Interviewer: The target is the RNA-binding protein KhpA from a Deltaproteobacteria bacterium: MQPGNRAIDLLGFIARGLVSRPEEISIEQVEDERGRLLRLKVAPSDLGMVIGREGATATAIRAVLTAATANEINARLDIVD

The starting nanobody, numbered sequentially along its chain, is: QVQLQESGGGLVQPGGSLRLSCAASGRLFSMHVNSWFRQAPGKEREFVAVAANLLKLLFYADSVQGRFTVSRDDAKNTVYLQMNSLKPEDTAVYYCAIVNIDEDGDPKRYWGQGTQVTVSS

Predicted structure:
């Protein structure tokens, strides 16, 4: 497995554990001038589950993505429906 | 401020087991994320495992899946890496790391000093 795919694999693993409609998960990696951005798309009915109360789940996901890379200080994650 | 101290490394034969410990000093919030990395000579530091209580998440690198297990003792602020069925390719310096989420939700990363694991016949 290539190192760049680990973040996508990890995010997919987390999302599948949280949502009711895993078949509607899609993950896009975007490169911009600030580096890598992961864009997680879920079914609209699952958006609240992934974001969590006061964004706590989304914050935890970003921390996990940061923790799984040696070089990343603050993982960039966008959650959309 | 968090300081991390690994221990439990050593020399072991192929097929053997070791348990690494990572003791944290300082104040950890319950939402912190623990991880293990390793670095073999001449290679980049590579991911081994990550654990996050809030997400009930345990996730392992493919190369160690089924052989390594992360566990925690929250009363002692200690994380363990149980390494079974060790192979020569597991030889590396093992580092624990913590991402600690502050009150503003900003993650901060802390590294341990590393502990050597050598697997040889």
């Amino acid at each position: 497995m290539q190192p760049g795919n680990r973040a996508i694999d990890l995010l997919g693993f987390i999302a599948r554990g949280l949502v009711s409609r895993p078949e509607e998960i899609s993950i896009e990696q975007v490169e911009d001038e600030r580096g890598r951005l992961l864009r997680l798309k879920v079914a609209p009915s699952d958006l609240g589950m992934v974001i969590g109360r006061e964004g706590a789940t989304a914050t935890a996901i970003r921390a996990v993505l940061t923790a799984a890379t040696a070089n990343e200080i603050n993982a960039r994650l966008d959650i959309v429906d | 401020q968090v300081q991390l101290q690994e221990s439990g490394g050593g020399l072991v034969q192929p097929g053997g087991s070791l348990r690494l410990s990572c003791a944290a000093s300082g104040r950890l919030f319950s939402m912190h994320v623990n991880s293990w990395f390793r670095q073999a000579p001449g290679k980049e530091r590579e991911f081994v495992a990550v654990a996050a209580n809030l997400l009930k998440l345990l996730f392992y690198a493919d190369s160690v899946q089924g052989r390594f297990t992360v566990s925690r003792d929250d009363a002692k602020n200690t994380v363990y890496l149980q390494m079974n069925s060790l192979k020569p390719e597991d030889t590396a310096v093992y580092y624990c790391a913590i991402v600690n989420i502050d009150e503003d939700g900003d993650p901060k990363r802390y590294w341990g000093q590393g502990t050597q694991v050598t697997v040889s016949s």

Designer: The structures and binding effects here, however plausible, are computed rather than measured.

Interviewer: After S35N/I101T in the nanobody, does binding go down?

Designer: Yes, predicted binding falls sharply. In CDR1, S35 hydrogen-bonds to the backbone of target A67, whereas N35 only rests against that residue. In CDR3, T101 keeps target T59 but loses A63. Binder V33 and F37 also let go of A67, so the more polar pair seems to sit poorly on this alanine-rich helix.

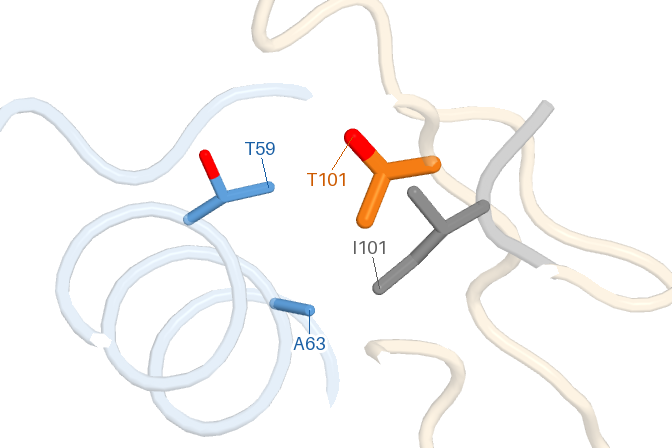
I101T beside target T59 and A63, with the old side chain gray, the new one orange and target residues blue. Each close-up shows one of several predicted models, with close polar atoms joined by dashes; the text follows the consensus of the predictions, so the two can differ.

Interviewer: Predict the effect of L58T/R109L on complex formation.

Designer: It is predicted to be about unchanged, so the starting design stays. Position 58 in CDR2 only grazes target F13 either way. In CDR3, R109 hydrogen-bonds to the backbone of target T66, T69, A70 and E72, while leucine simply leans on A70. A new salt bridge between framework R45 and target E72 may compensate.

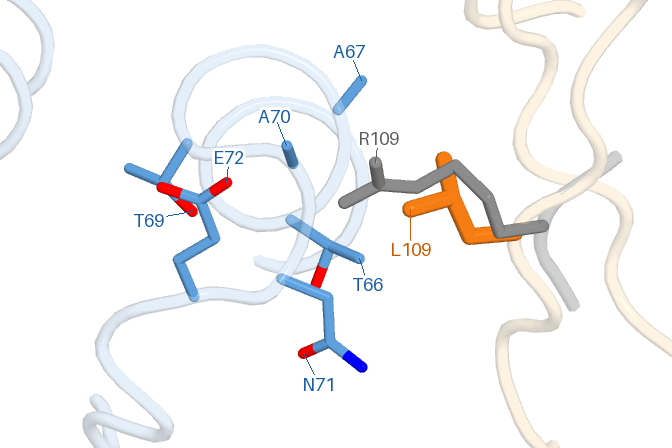
R109L near target T66, T69, A70 and E72.

Interviewer: Claim: S35N/V99I/I101L binds better than the best design so far. Agree?

Designer: Disagree; it is predicted to bind far worse. N35 keeps the backbone bond this time, and I99 in CDR3 adds target T66. But L101 loses target A63, and binder V33 and F37 lose A67 and A68 respectively. Larger side chains may crowd the helix, though no single replacement can be blamed.

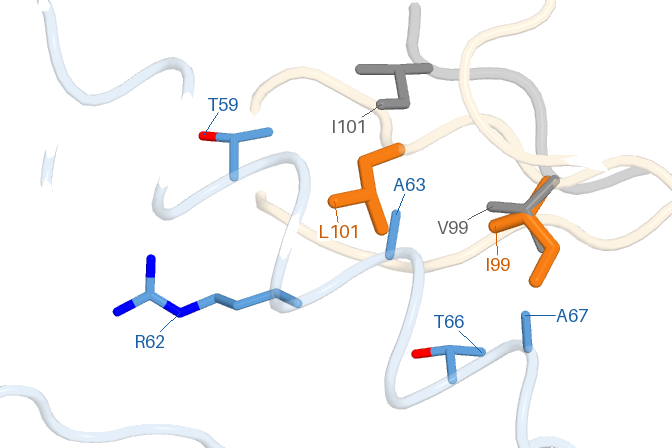
V99I and I101L with target T59, A63, T66 and A67.

Interviewer: Consider V33N/P107L/R109E. Does it raise, lower or preserve binding?

Designer: It lowers predicted binding greatly. V33 in CDR1 covers target A63, V64 and A67, a nonpolar patch that asparagine hardly reaches. L107 in CDR3 gains target A63 and T66, but E109 gives up arginine's backbone bonds, with no new salt bridge to offset them.

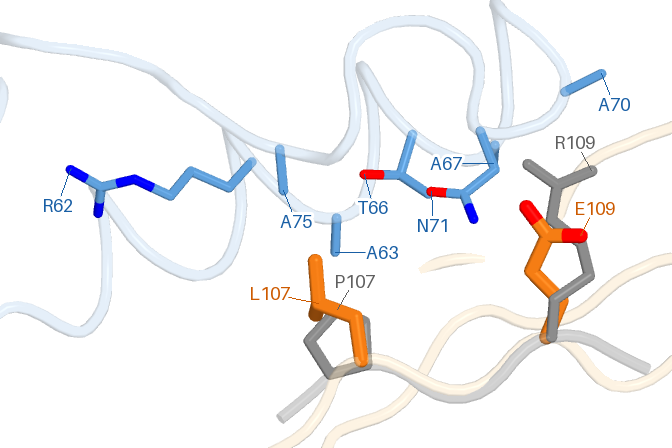
R109E and P107L near target A63, T66, A70 and N71.

Interviewer: Would V33D/G105T/R109V lose grip on the target?

Designer: Yes, its modelled grip loosens. V109 behaves like the earlier leucine, meeting target A70 while binder R45 pairs with E72. Position 105 makes no lasting contact either way. I suspect D33: it bonds to the backbone of target V64 but abandons A63 and A67, and burying a charge is costly.

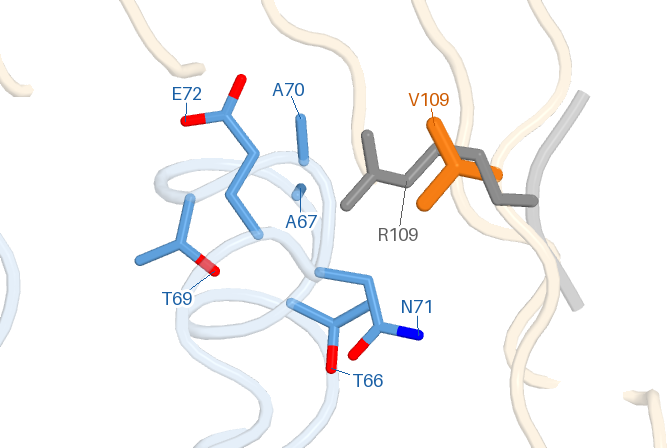
R109V near target T66, T69, A70 and E72.

Interviewer: Would you keep P107Q/R109L or drop it?

Designer: Keep it; predicted binding improves, making this the best design so far. P107 only skims the target, whereas glutamine lies against target A63. L109 gives up the backbone bonds, but binder R45 pairs with target E72 and V50 reaches A68. Since R109L was neutral alongside L58T, Q107 may be what helps, though it is not tested alone.

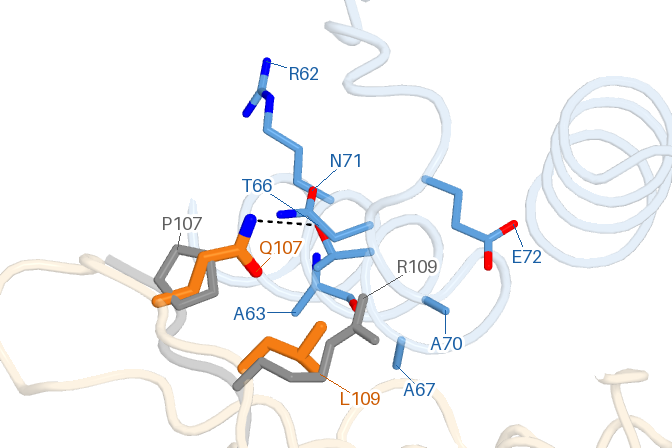
R109L and P107Q near target A63, T66, A70 and E72.

Interviewer: With S35D/L109D added, does binding go down?

Designer: Yes, predicted binding drops, and the pose shifts. D35 loses the bond to the backbone of target A67, plausibly because a carboxylate cannot donate a hydrogen bond as serine's hydroxyl does. D109 finds no stable partner, and framework F37 leaves target A68 and A70.

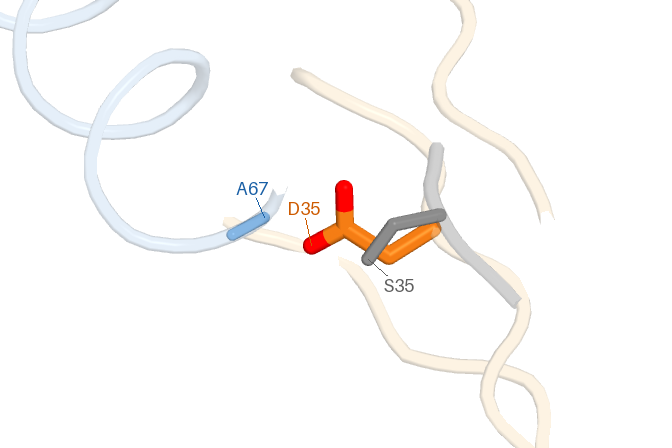
S35D beside target A67, with the old binder laid onto the new pose.

Interviewer: What do you predict for complex formation with A52M/L57Y/F59L?

Designer: It is predicted to be strongly disfavored, with no reliable binding arrangement. Beforehand, binder L57 and F59 cover target L10 and F13, with L57 also reaching I14 and V64, and A52 just brushes V64. Reshaping CDR2 may spoil this hydrophobic fit, but there are no trustworthy new contacts to show how.

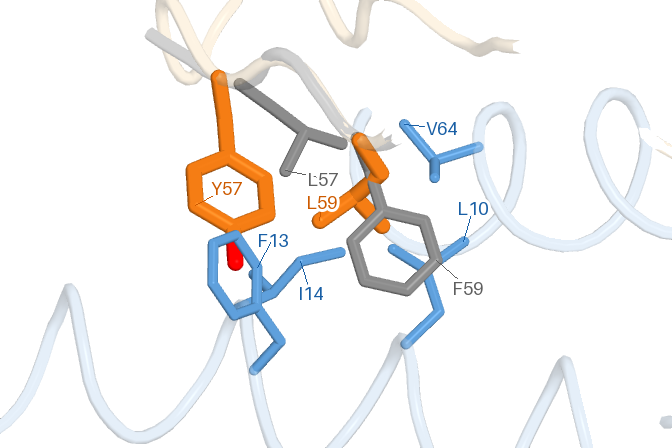
L57Y and F59L near target L10, F13, I14 and V64, with the mutant laid onto the earlier design's pose.

Interviewer: Claim: S35T/L55P/I101Y is the better binder. Agree?

Designer: Disagree; the prediction is far worse. L55 in CDR2 nestles against target I14, A60 and I61, while proline, shorter and restrictive to the backbone, scarcely reaches A60. T35 loses the bond to target A67 despite its hydroxyl, and binder L57 slips off L10 and V64. Y101 adds target A60, apparently not enough to compensate.

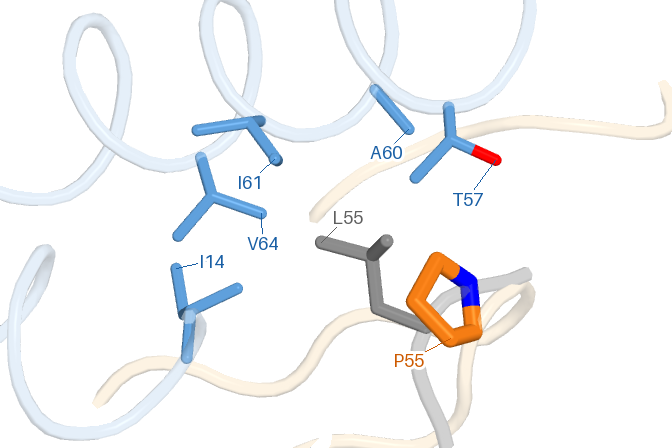
L55P near target I14, A60 and I61.

Interviewer: Consider V50I/L57V/L58V. Is binding raised, lowered or preserved?

Designer: Lowered, in the prediction. I50 in CDR2 gains target A67 while binder F37 loses it, and position 58 stays marginal. V57 holds target F13 and I14 but loses L10 and V64, suggesting that leucine's length is needed to span this patch.

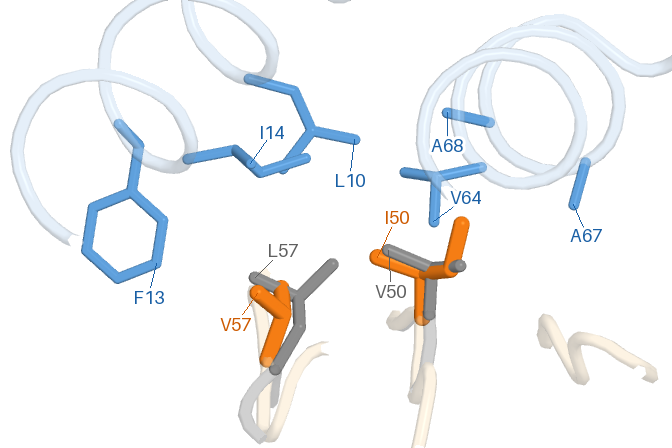
V50I and L57V with target L10, F13, I14, V64, A67 and A68.

Interviewer: Would V33M/F59I/I101Y lose grip?

Designer: Yes, its predicted grip loosens greatly, and no dependable pose emerges. Methionine and tyrosine add bulk where binder V33 and I101 meet the helix around target A63, and isoleucine removes the ring that lay against target L10 and F13. Any of these could be responsible.

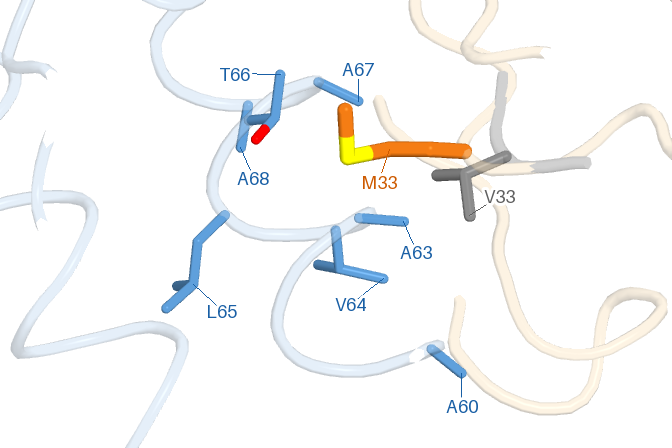
V33M near target A63, V64 and A67, with the mutant laid onto the earlier design's pose.

Interviewer: Keep or drop L54F/L58S/I101V?

Designer: Keep it; binding is predicted to improve, and it becomes the best design so far. In CDR2, L54 touches target A56, while phenylalanine covers A60 too, and a flat ring should suit these small side chains. Binder M31 also gains A60, although L55 loses target I14. S58 stays peripheral, and V101 withdraws to a light touch on target T59 and A63. The ring is a plausible cause, but is not isolated.

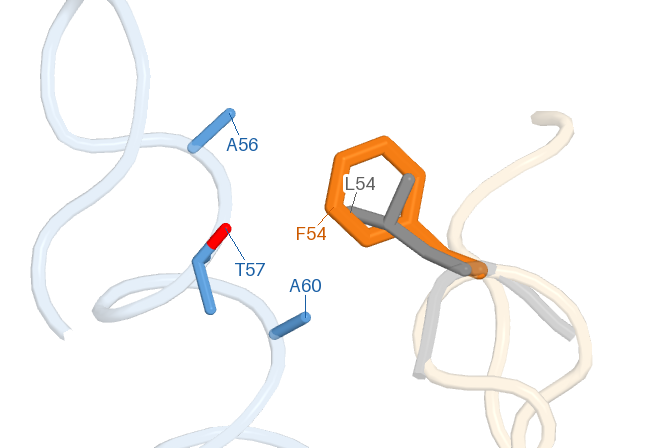
L54F beside target A56, T57 and A60.

Interviewer: After V33I/V101S, does binding go down?

Designer: Yes, the predicted binding is weaker. I33 keeps target A63 and V64 but loses A67, and S101 has no persistent contact. Binder M31 leaves target T59 and A60, and Q107 loses the hydrogen bond it now makes to target T66. Even conservative changes may unsettle neighbors along this helix.

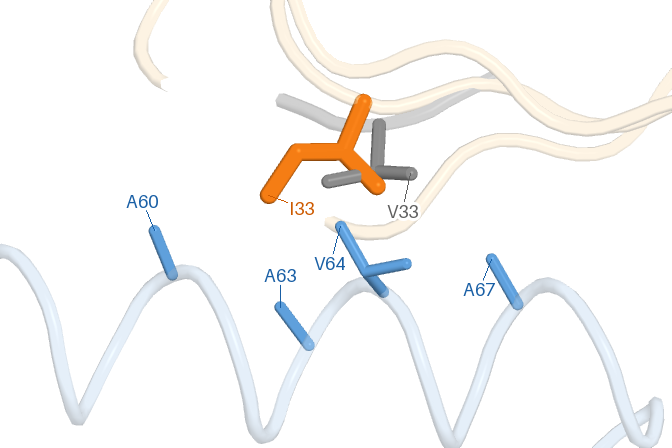
V33I with target A60, A63, V64 and A67.

Interviewer: Predict how F54I/F59P affects complex formation.

Designer: It is predicted to be heavily disfavored. Both rings go: I54 keeps target A60 but loses A56, and P59 keeps target L10 but loses F13. Binder V50 and L57 also lose target A68 and V64 respectively, so proline may disturb the surrounding strand as well.

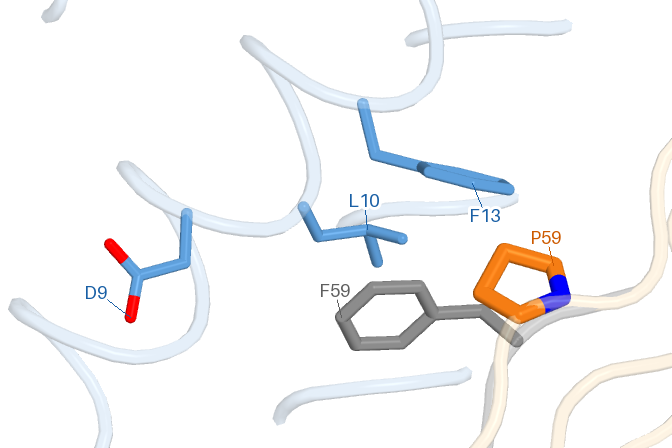
F59P beside target D9, L10 and F13.

Interviewer: Claim: S58L/Q107E beats the best design so far. Agree?

Designer: Disagree; the prediction is about equal, so neither replacement is carried forward. Position 58 again just skirts target F13. E107 preserves glutamine's contact with target A63 and its hydrogen bond to T66, adding one to the A63 backbone. Reach and hydrogen bonding seem to matter more here than charge.

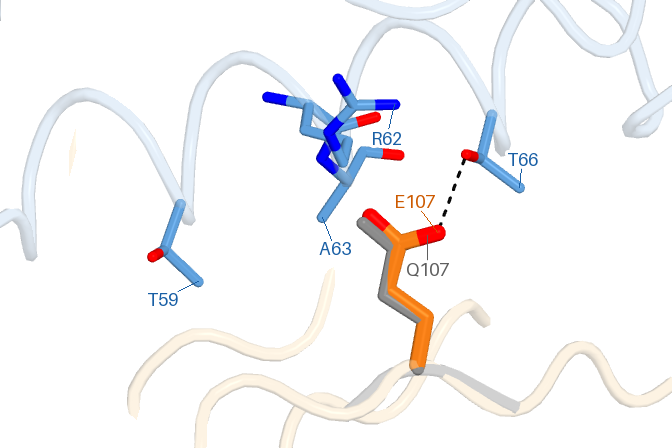
Q107E near target T59, R62, A63 and T66.

Interviewer: Consider S58D/V99A/L109I. What happens to binding?

Designer: Predicted binding is much lower. V99 lies against target A63, T66 and A67; alanine loses A63, perhaps leaving a gap, and binder M31 loses target A60. I109 still meets target A70, and D58 remains at the edge. These modest contact changes don't fully explain so large a drop.

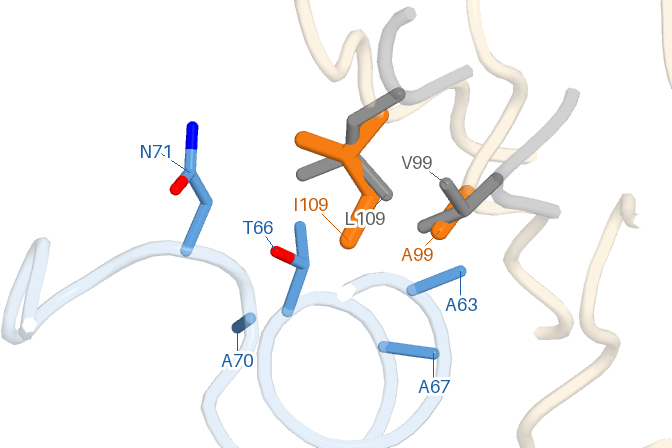
V99A and L109I with target A63, T66, A67 and A70.

Interviewer: Would F54L/L55I/G105S lose grip?

Designer: Yes, its grip is expected to loosen. L54 retains only target A56, I55 trades target A60 and I61 for I14, and S105 loses glycine's faint contact with target T59. Binder M31 also leaves T59 and A60, so uncovering A60 is a likely cost.

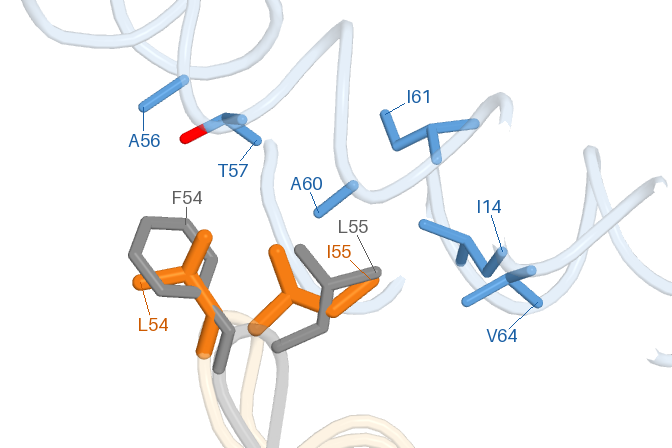
L55I and F54L with target I14, A56, A60 and I61.

Interviewer: Which design is best overall?

Designer: The one carrying L54F/L58S/I101V/P107Q/R109L, which has a confidently modelled interface and is predicted to bind better than the start: QVQLQESGGGLVQPGGSLRLSCAASGRLFSMHVNSWFRQAPGKEREFVAVAANFLKLSFYADSVQGRFTVSRDDAKNTVYLQMNSLKPEDTAVYYCAIVNVDEDGDQKLYWGQGTQVTVSS

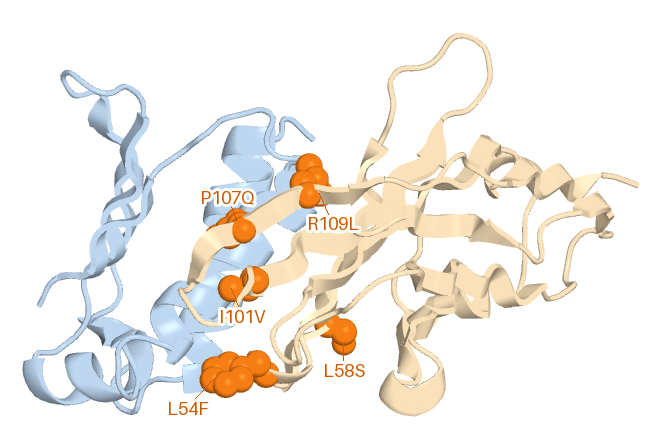
The whole final complex, with the target pale blue, the binder pale orange and side chains that differ from the start as orange spheres.

Interviewer: What does this target want from a binder?

Designer: The predictions favor closely fitted nonpolar side chains over its helices. Binder V33 and V99 cover target A63 and A67, with S35 bonding to the A67 backbone. M31, F54 and L55 surround target A60, while V50, L57 and F59 cover the patch formed by target L10, F13, I14 and V64. Framework F37, F47 and W111 hold the region around target A68 and A70.

At the rim, they favor glutamine or glutamate at 107 reaching target T66, and accept leucine at 109, with binder R45 pairing with target E72. Position 58 appears tolerant.

They argue against polar or larger residues at 33, replacing S35, resizing V99, adding bulk at 101, shortening L57, removing the rings at 54 and 59, and proline at 55 or 59. Because every mutant combines replacements, these single-position preferences remain inferences.